The target was the bacterial putative N-acetyltransferase YsnE.

Target sequence: MSFEIRAIQESDNPFLSKIIKTTLKEFGANYPGTVYYDASTHALYEVFKNEKSYYFVALENNMIMGGGGIYPTSGLPADTCELVKMYLSPDARGKGLGKKLIQLCIDKAIELGYKNIYLETMPELKQALSIYAHFGFEYLSAPLGNSGHTGCSLWMIRSLG

Starting minibinder sequence: DNFQRDFHAFARRLRGLSEAEMERRLLDYLRANRDRVKDFFGDDFGDAQIEDIARNTARNEYEAAQ

Every structure and every effect on binding described here was predicted by computation, and none was measured.

The first candidate carried p.Gln4Leu in helix 1 of the binder. Gln4 lay against the target's Phe15, Met63 and Ile64 and formed a hydrogen bond to the Ile64 backbone. The change was predicted to be damaging, and the starting design remained the incumbent. No reliable bound arrangement emerged, but a leucine side chain cannot form hydrogen bonds, so loss of the backbone link was a plausible cause.

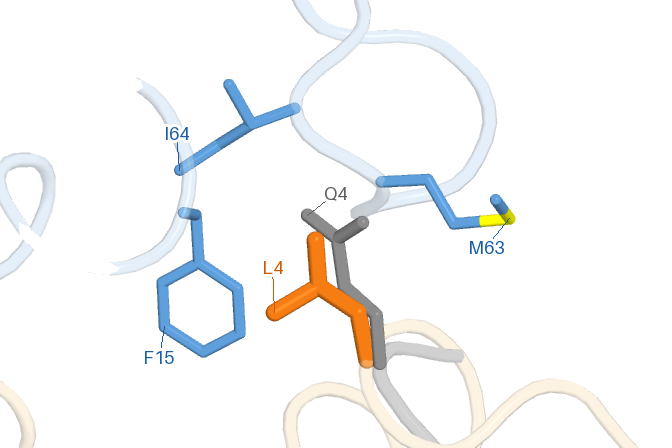
The p.Gln4Leu variant overlaid on the earlier design's pose, with the old side chain gray, the new one orange and target Phe15, Met63 and Ile64 blue. In every panel, a dashed line is a polar contact in that particular model; the description keeps to bonds found in a majority of the models.

At the adjacent position, p.Arg5Val replaced an arginine that rested on the target's Met63. This candidate was predicted to bind more weakly than the incumbent and was set aside. Its placement was uncertain; valine may have been too short to reach the methionine, and its β-branched shape is less suited to a helix.

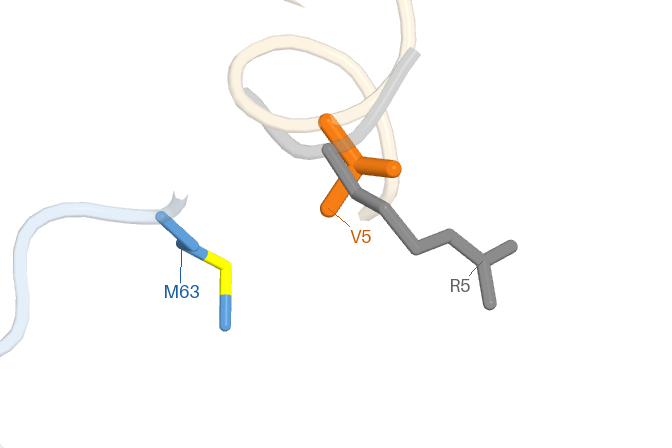
The p.Arg5Val change beside target Met63.

In helix 3, p.Ile53Lys exchanged an isoleucine in contact with the target's Pro14. Weaker binding was predicted, so isoleucine stayed. The complex could not be modelled with confidence, although a charged amine would be expected to make a poor partner for the nonpolar proline ring.

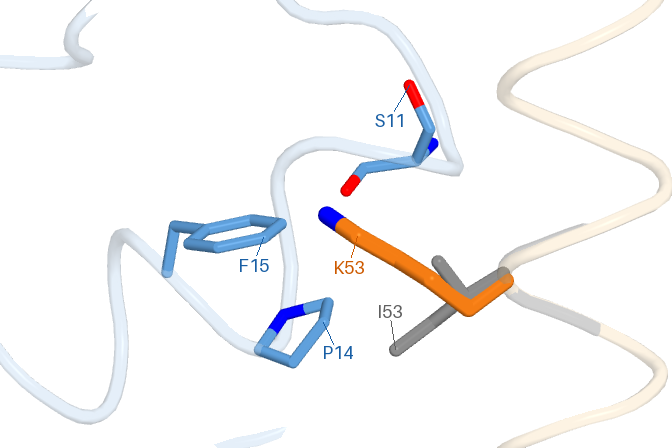
The p.Ile53Lys variant overlaid on the earlier design's pose, near target Ser11, Pro14 and Phe15.

With p.Ile53Tyr, an aromatic residue took the same place opposite target Pro14. It was predicted to be damaging and was not kept. There was no dependable geometry to inspect, but the large, rigid ring may have needed more room than the site offered.

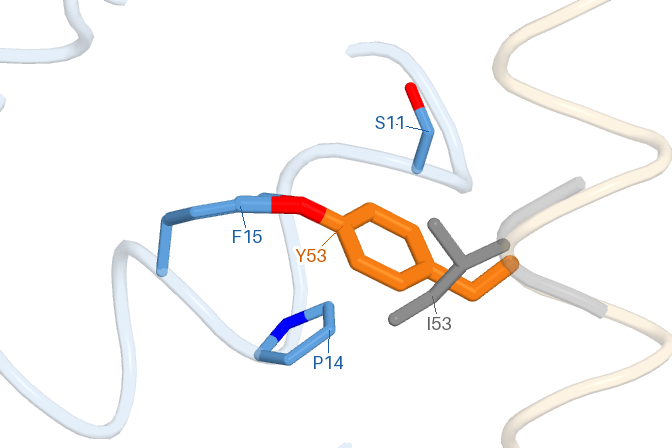
The p.Ile53Tyr change with target Ser11, Pro14 and Phe15.

The change p.Gln4Met substituted a flexible thioether for the amide that touched target Phe15, Met63 and Ile64 and bonded to the Ile64 backbone. The candidate was predicted to bind more weakly, leaving the incumbent in place. Its binding mode was unresolved. Methionine has roughly the reach of glutamine, which suggested that length alone could not replace the polar group.

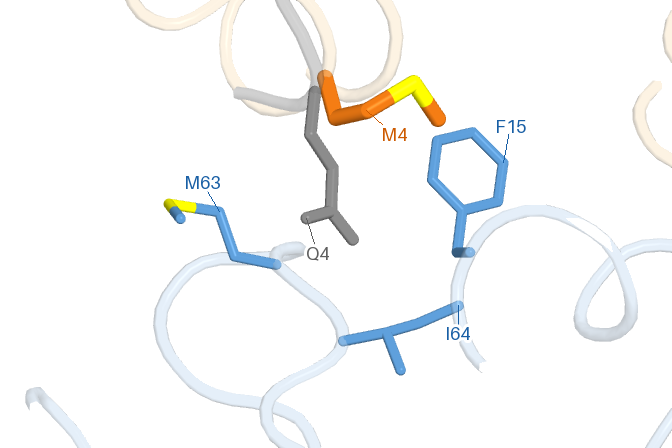
The p.Gln4Met variant overlaid on the earlier design's pose, with target Phe15, Met63 and Ile64.

Farther along helix 3, p.Asn60Val replaced an asparagine that both contacted and hydrogen-bonded to the target's Gln9. The change was predicted to be advantageous, and this candidate became the incumbent. Val60 gave up the hydrogen bond but lay against target Gln9 and Ser11, while the binder's Phe45 lost contact with target Pro14. A compact fit against this target loop apparently mattered more than the original bond.

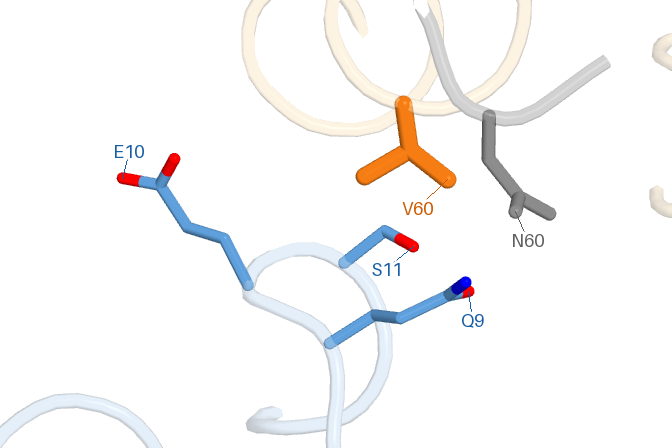
The p.Asn60Val change facing target Gln9, Glu10 and Ser11.

On the Val60 background, p.Phe40Met altered helix 2. Phe40 leaned on the target's Phe15 and Lys18, and its backbone formed a hydrogen bond with that lysine. Binding was predicted to weaken, and phenylalanine was retained. The candidate could not be positioned reliably; a flexible chain probably offered less to these target residues than a broad, flat ring.

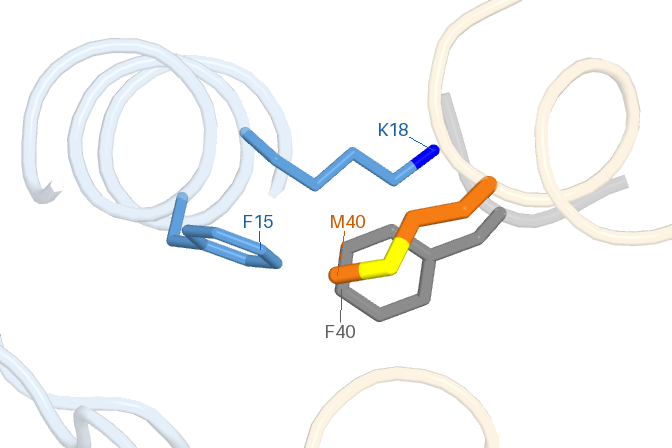
The p.Phe40Met change beside target Phe15 and Lys18.

The next candidate, p.Val60Thr, put a hydroxyl in place of one methyl group of the valine touching target Gln9 and Ser11. The change was predicted to be tolerated, with binding about level, so the incumbent kept Val60. Thr60 preserved those contacts and added a hydrogen bond to Ser11. The shared branched shape may have been what counted, with the new bond merely repaying the cost of taking the hydroxyl out of water.

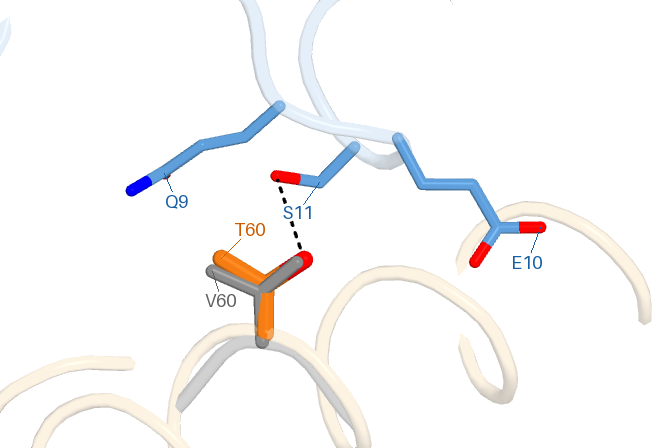
The p.Val60Thr change with target Gln9, Glu10 and Ser11.

In p.Phe41Val, a small aliphatic residue replaced the helix 2 ring that spanned target Pro14 and Phe15. This candidate was predicted to bind far more weakly and was dropped. No trustworthy complex was obtained, but valine probably left much of that nonpolar patch uncovered.

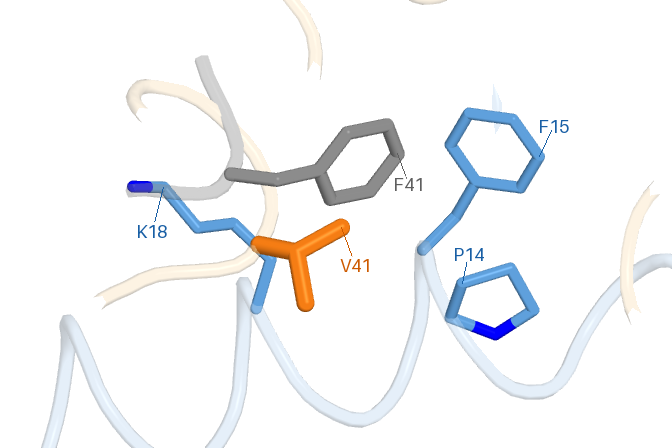
The p.Phe41Val change near target Pro14, Phe15 and Lys18.

The change p.Phe40Asp introduced a carboxylate where phenylalanine had met target Phe15 and Lys18. It was predicted to be severely damaging, and the incumbent stood. The new contacts could not be assigned. Although aspartate can pair with lysine, any such attraction seemingly fell well short of compensating for the lost ring and a charge next to Phe15.

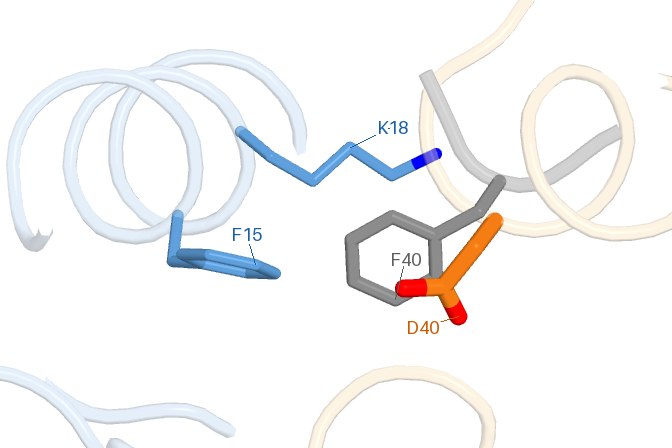
The p.Phe40Asp change opposite target Phe15 and Lys18.

A longer acid came with p.Phe40Glu, again replacing the ring that lay on target Phe15 and Lys18. The prediction was for weaker binding than the incumbent's, and Phe40 stayed. The bound geometry was again uncertain. The extra methylene may have made glutamate less disruptive than aspartate, without supplying an aromatic surface.

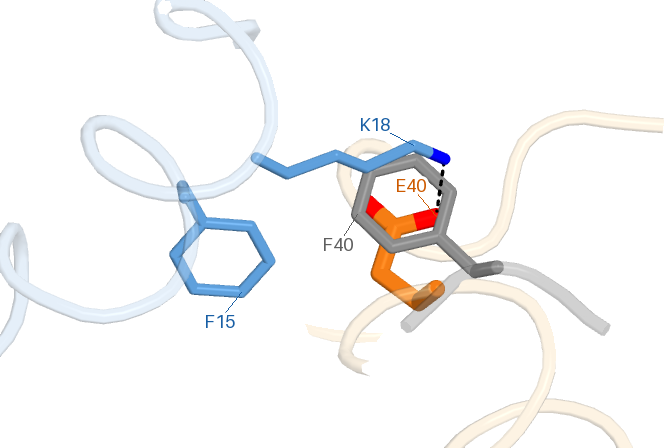
The p.Phe40Glu change with target Phe15 and Lys18.

With p.Ile53Leu, the isoleucine against target Pro14 was exchanged for its isomer. The candidate was predicted to bind far more tightly and became the incumbent, now carrying Leu53 and Val60. Leu53 only grazed target Ser11, Pro14 and Phe15, but the binder's loop residue Phe45 regained its contact with Pro14. Leucine's own contacts did not explain so large a gain. Its greater helix propensity or different branching may have helped the binder settle into a better shape.

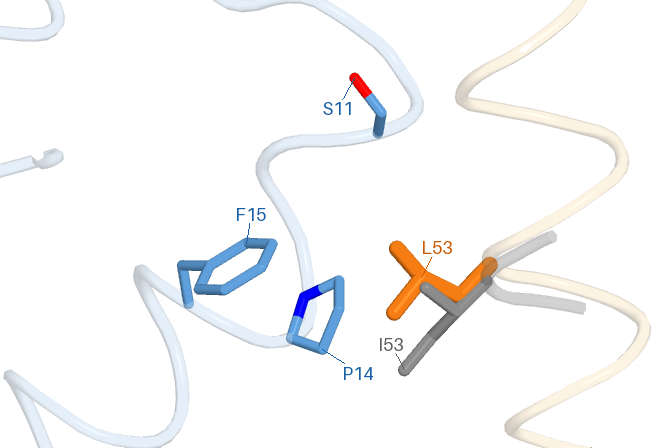
The p.Ile53Leu change near target Ser11, Pro14 and Phe15.

Back in helix 1, p.Gln4Thr shortened the residue that touched target Phe15, Met63 and Ile64 and bonded to the Ile64 main chain. The change was predicted to be strongly damaging and was discarded. No binding mode could be established. Threonine is polar, but its hydroxyl probably sat too close to the binder helix to reach the target backbone.

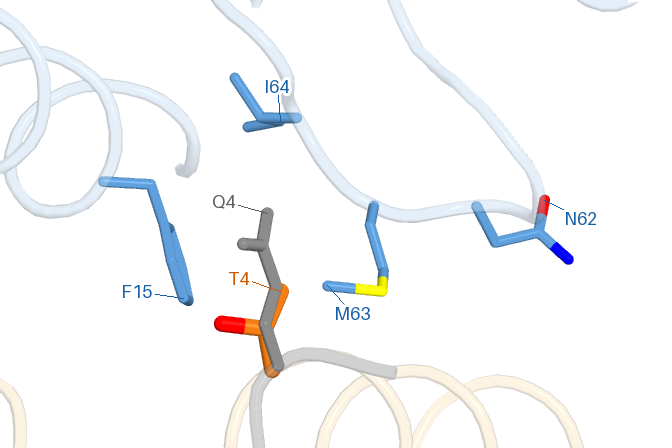
The p.Gln4Thr change with target Phe15, Asn62, Met63 and Ile64.

The candidate p.Phe40Trp enlarged the aromatic group resting on target Phe15 and Lys18. It was predicted to bind more weakly and did not displace the incumbent. Trp40 retained those contacts and the backbone hydrogen bond to Lys18, so the contacts gave no explanation. The bulkier indole may simply have fitted less well.

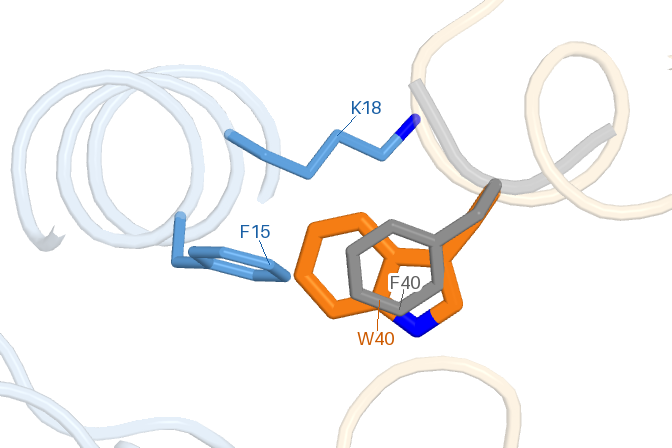
The p.Phe40Trp change beside target Phe15 and Lys18.

In helix 3, p.Asn56Arg replaced an asparagine lying against target Glu10 and Ser11. Tighter binding was predicted, and Arg56 joined Leu53 and Val60 in the incumbent. The arginine kept those contacts and formed a salt bridge with target Glu46, while the binder's Arg59 came into contact with Glu10. A long, positively charged side chain probably suited this acidic region because it could lie along the loop and still reach a carboxylate on a nearby helix.

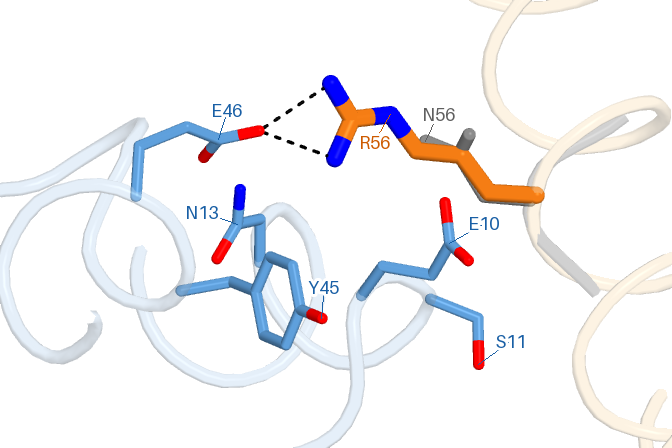
The p.Asn56Arg change among target Glu10, Ser11, Asn13, Tyr45 and Glu46.

Next to it, p.Thr57Ile changed a threonine that only brushed the target's Ser11. This was predicted to be highly damaging, and Thr57 was retained. Ile57 made fuller contact with Ser11, which did not by itself account for the loss. A larger nonpolar group may have crowded the polar loop or disturbed the binder's own packing.

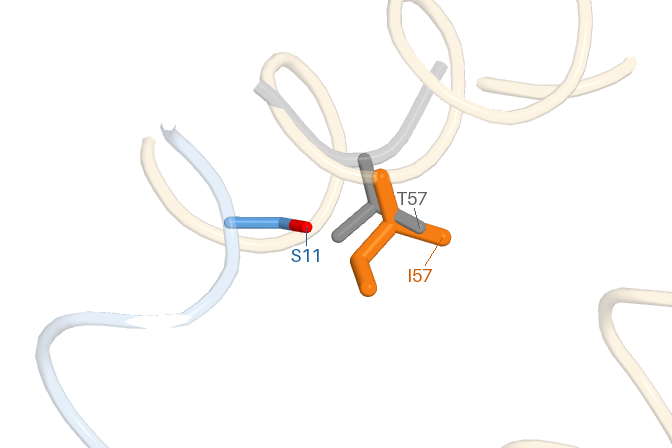
The p.Thr57Ile change beside target Ser11.

The change p.Gln4Val placed a short hydrocarbon where glutamine had contacted target Phe15, Met63 and Ile64 and bonded to the Ile64 backbone. Much weaker binding was predicted, so the incumbent was unchanged. Val4 still touched Phe15 and Met63 but lost both the contact and the bond with Ile64. The binder's His8 also lost its hydrogen bond to the backbone of target Asn62, suggesting that Gln4 helped to align this stretch of helix 1.

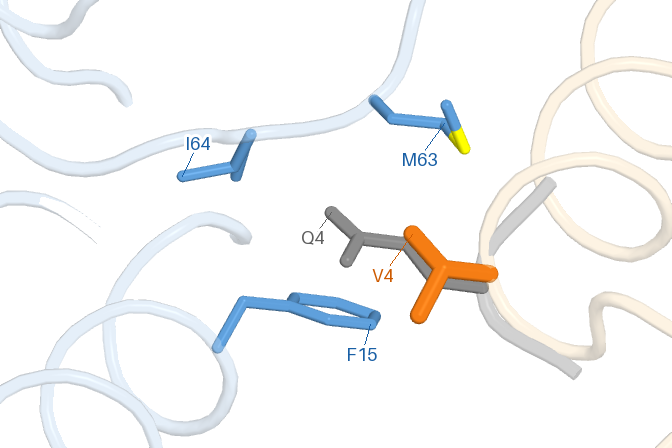
The p.Gln4Val change with target Phe15, Met63 and Ile64.

With p.Val60Ala, two methyl groups were removed from a valine that, in the current incumbent, touched target Gln9 and Glu10. The candidate was predicted to bind more weakly and was set aside. Ala60 reached only Gln9. A salt bridge appeared between binder Arg12 and target Glu4, but apparently did not offset the reduced coverage of the loop.

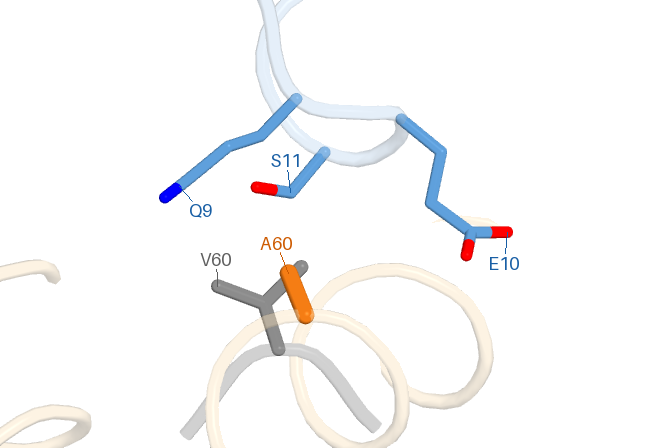
The p.Val60Ala change facing target Gln9, Glu10 and Ser11.

In p.Val60Tyr, a phenolic side chain replaced the same valine against target Gln9 and Glu10. The change was predicted to be severely damaging, and valine remained. Despite its size, Tyr60 contacted only Gln9, perhaps because the ring could not lie close to the loop without displacing its neighbours.

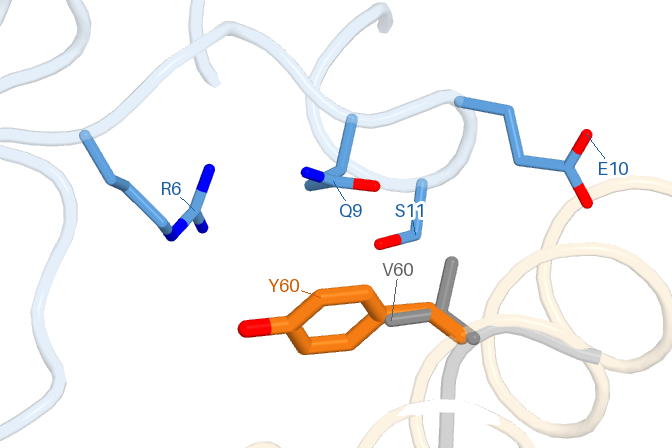
The p.Val60Tyr change with target Arg6, Gln9, Glu10 and Ser11.

The best design overall combined p.Ile53Leu, p.Asn56Arg and p.Asn60Val. It was predicted to bind far more tightly than the starting design, and its interface was modelled with confidence.

Final minibinder sequence: DNFQRDFHAFARRLRGLSEAEMERRLLDYLRANRDRVKDFFGDDFGDAQIEDLARRTARVEYEAAQ

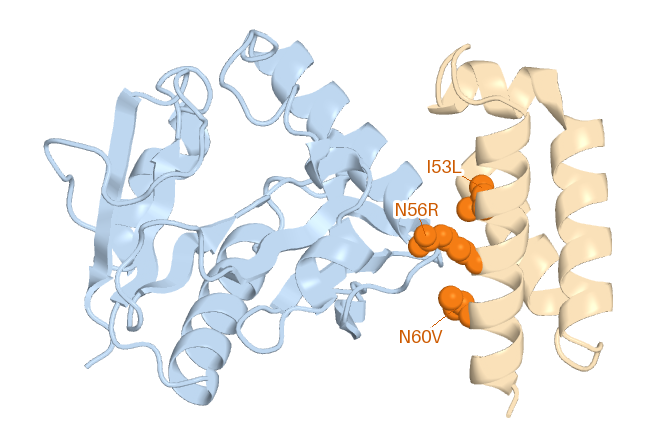
The whole final complex, with the target pale blue, the binder pale orange and the side chains that differ from the start shown as orange spheres.

The predictions favored a binder that covered the target's Pro14 and Phe15 with aromatic side chains, supplied here by Phe7, Phe40, Phe41 and Phe45. Phenylalanine was preferred at binder position 40 over methionine, tryptophan and both acids, and at position 41 over valine. Beside this patch, helix 1 formed hydrogen bonds to the target backbone, from Gln4 to Ile64 and from His8 to Asn62, while its Arg5 rested on target Met63 and its Arg12 bonded to target Asn62. Position 4 appeared to need both the reach and the amide of glutamine, since every nonpolar or shorter replacement tried was predicted to weaken binding.

Along binder helix 3, the predictions favored leucine at position 53, probably for its effect on the binder's shape, and arginine at position 56 within reach of target Glu46. Binder Arg59 added a salt bridge to target Glu10 in the final complex. Position 60 was best served by a compact branched residue, valine or threonine, against the loop around target Gln9. The choices to avoid, on these predictions, were valine at binder position 5, lysine or tyrosine at 53, isoleucine at 57, and a side chain as small as alanine or as large as tyrosine at 60.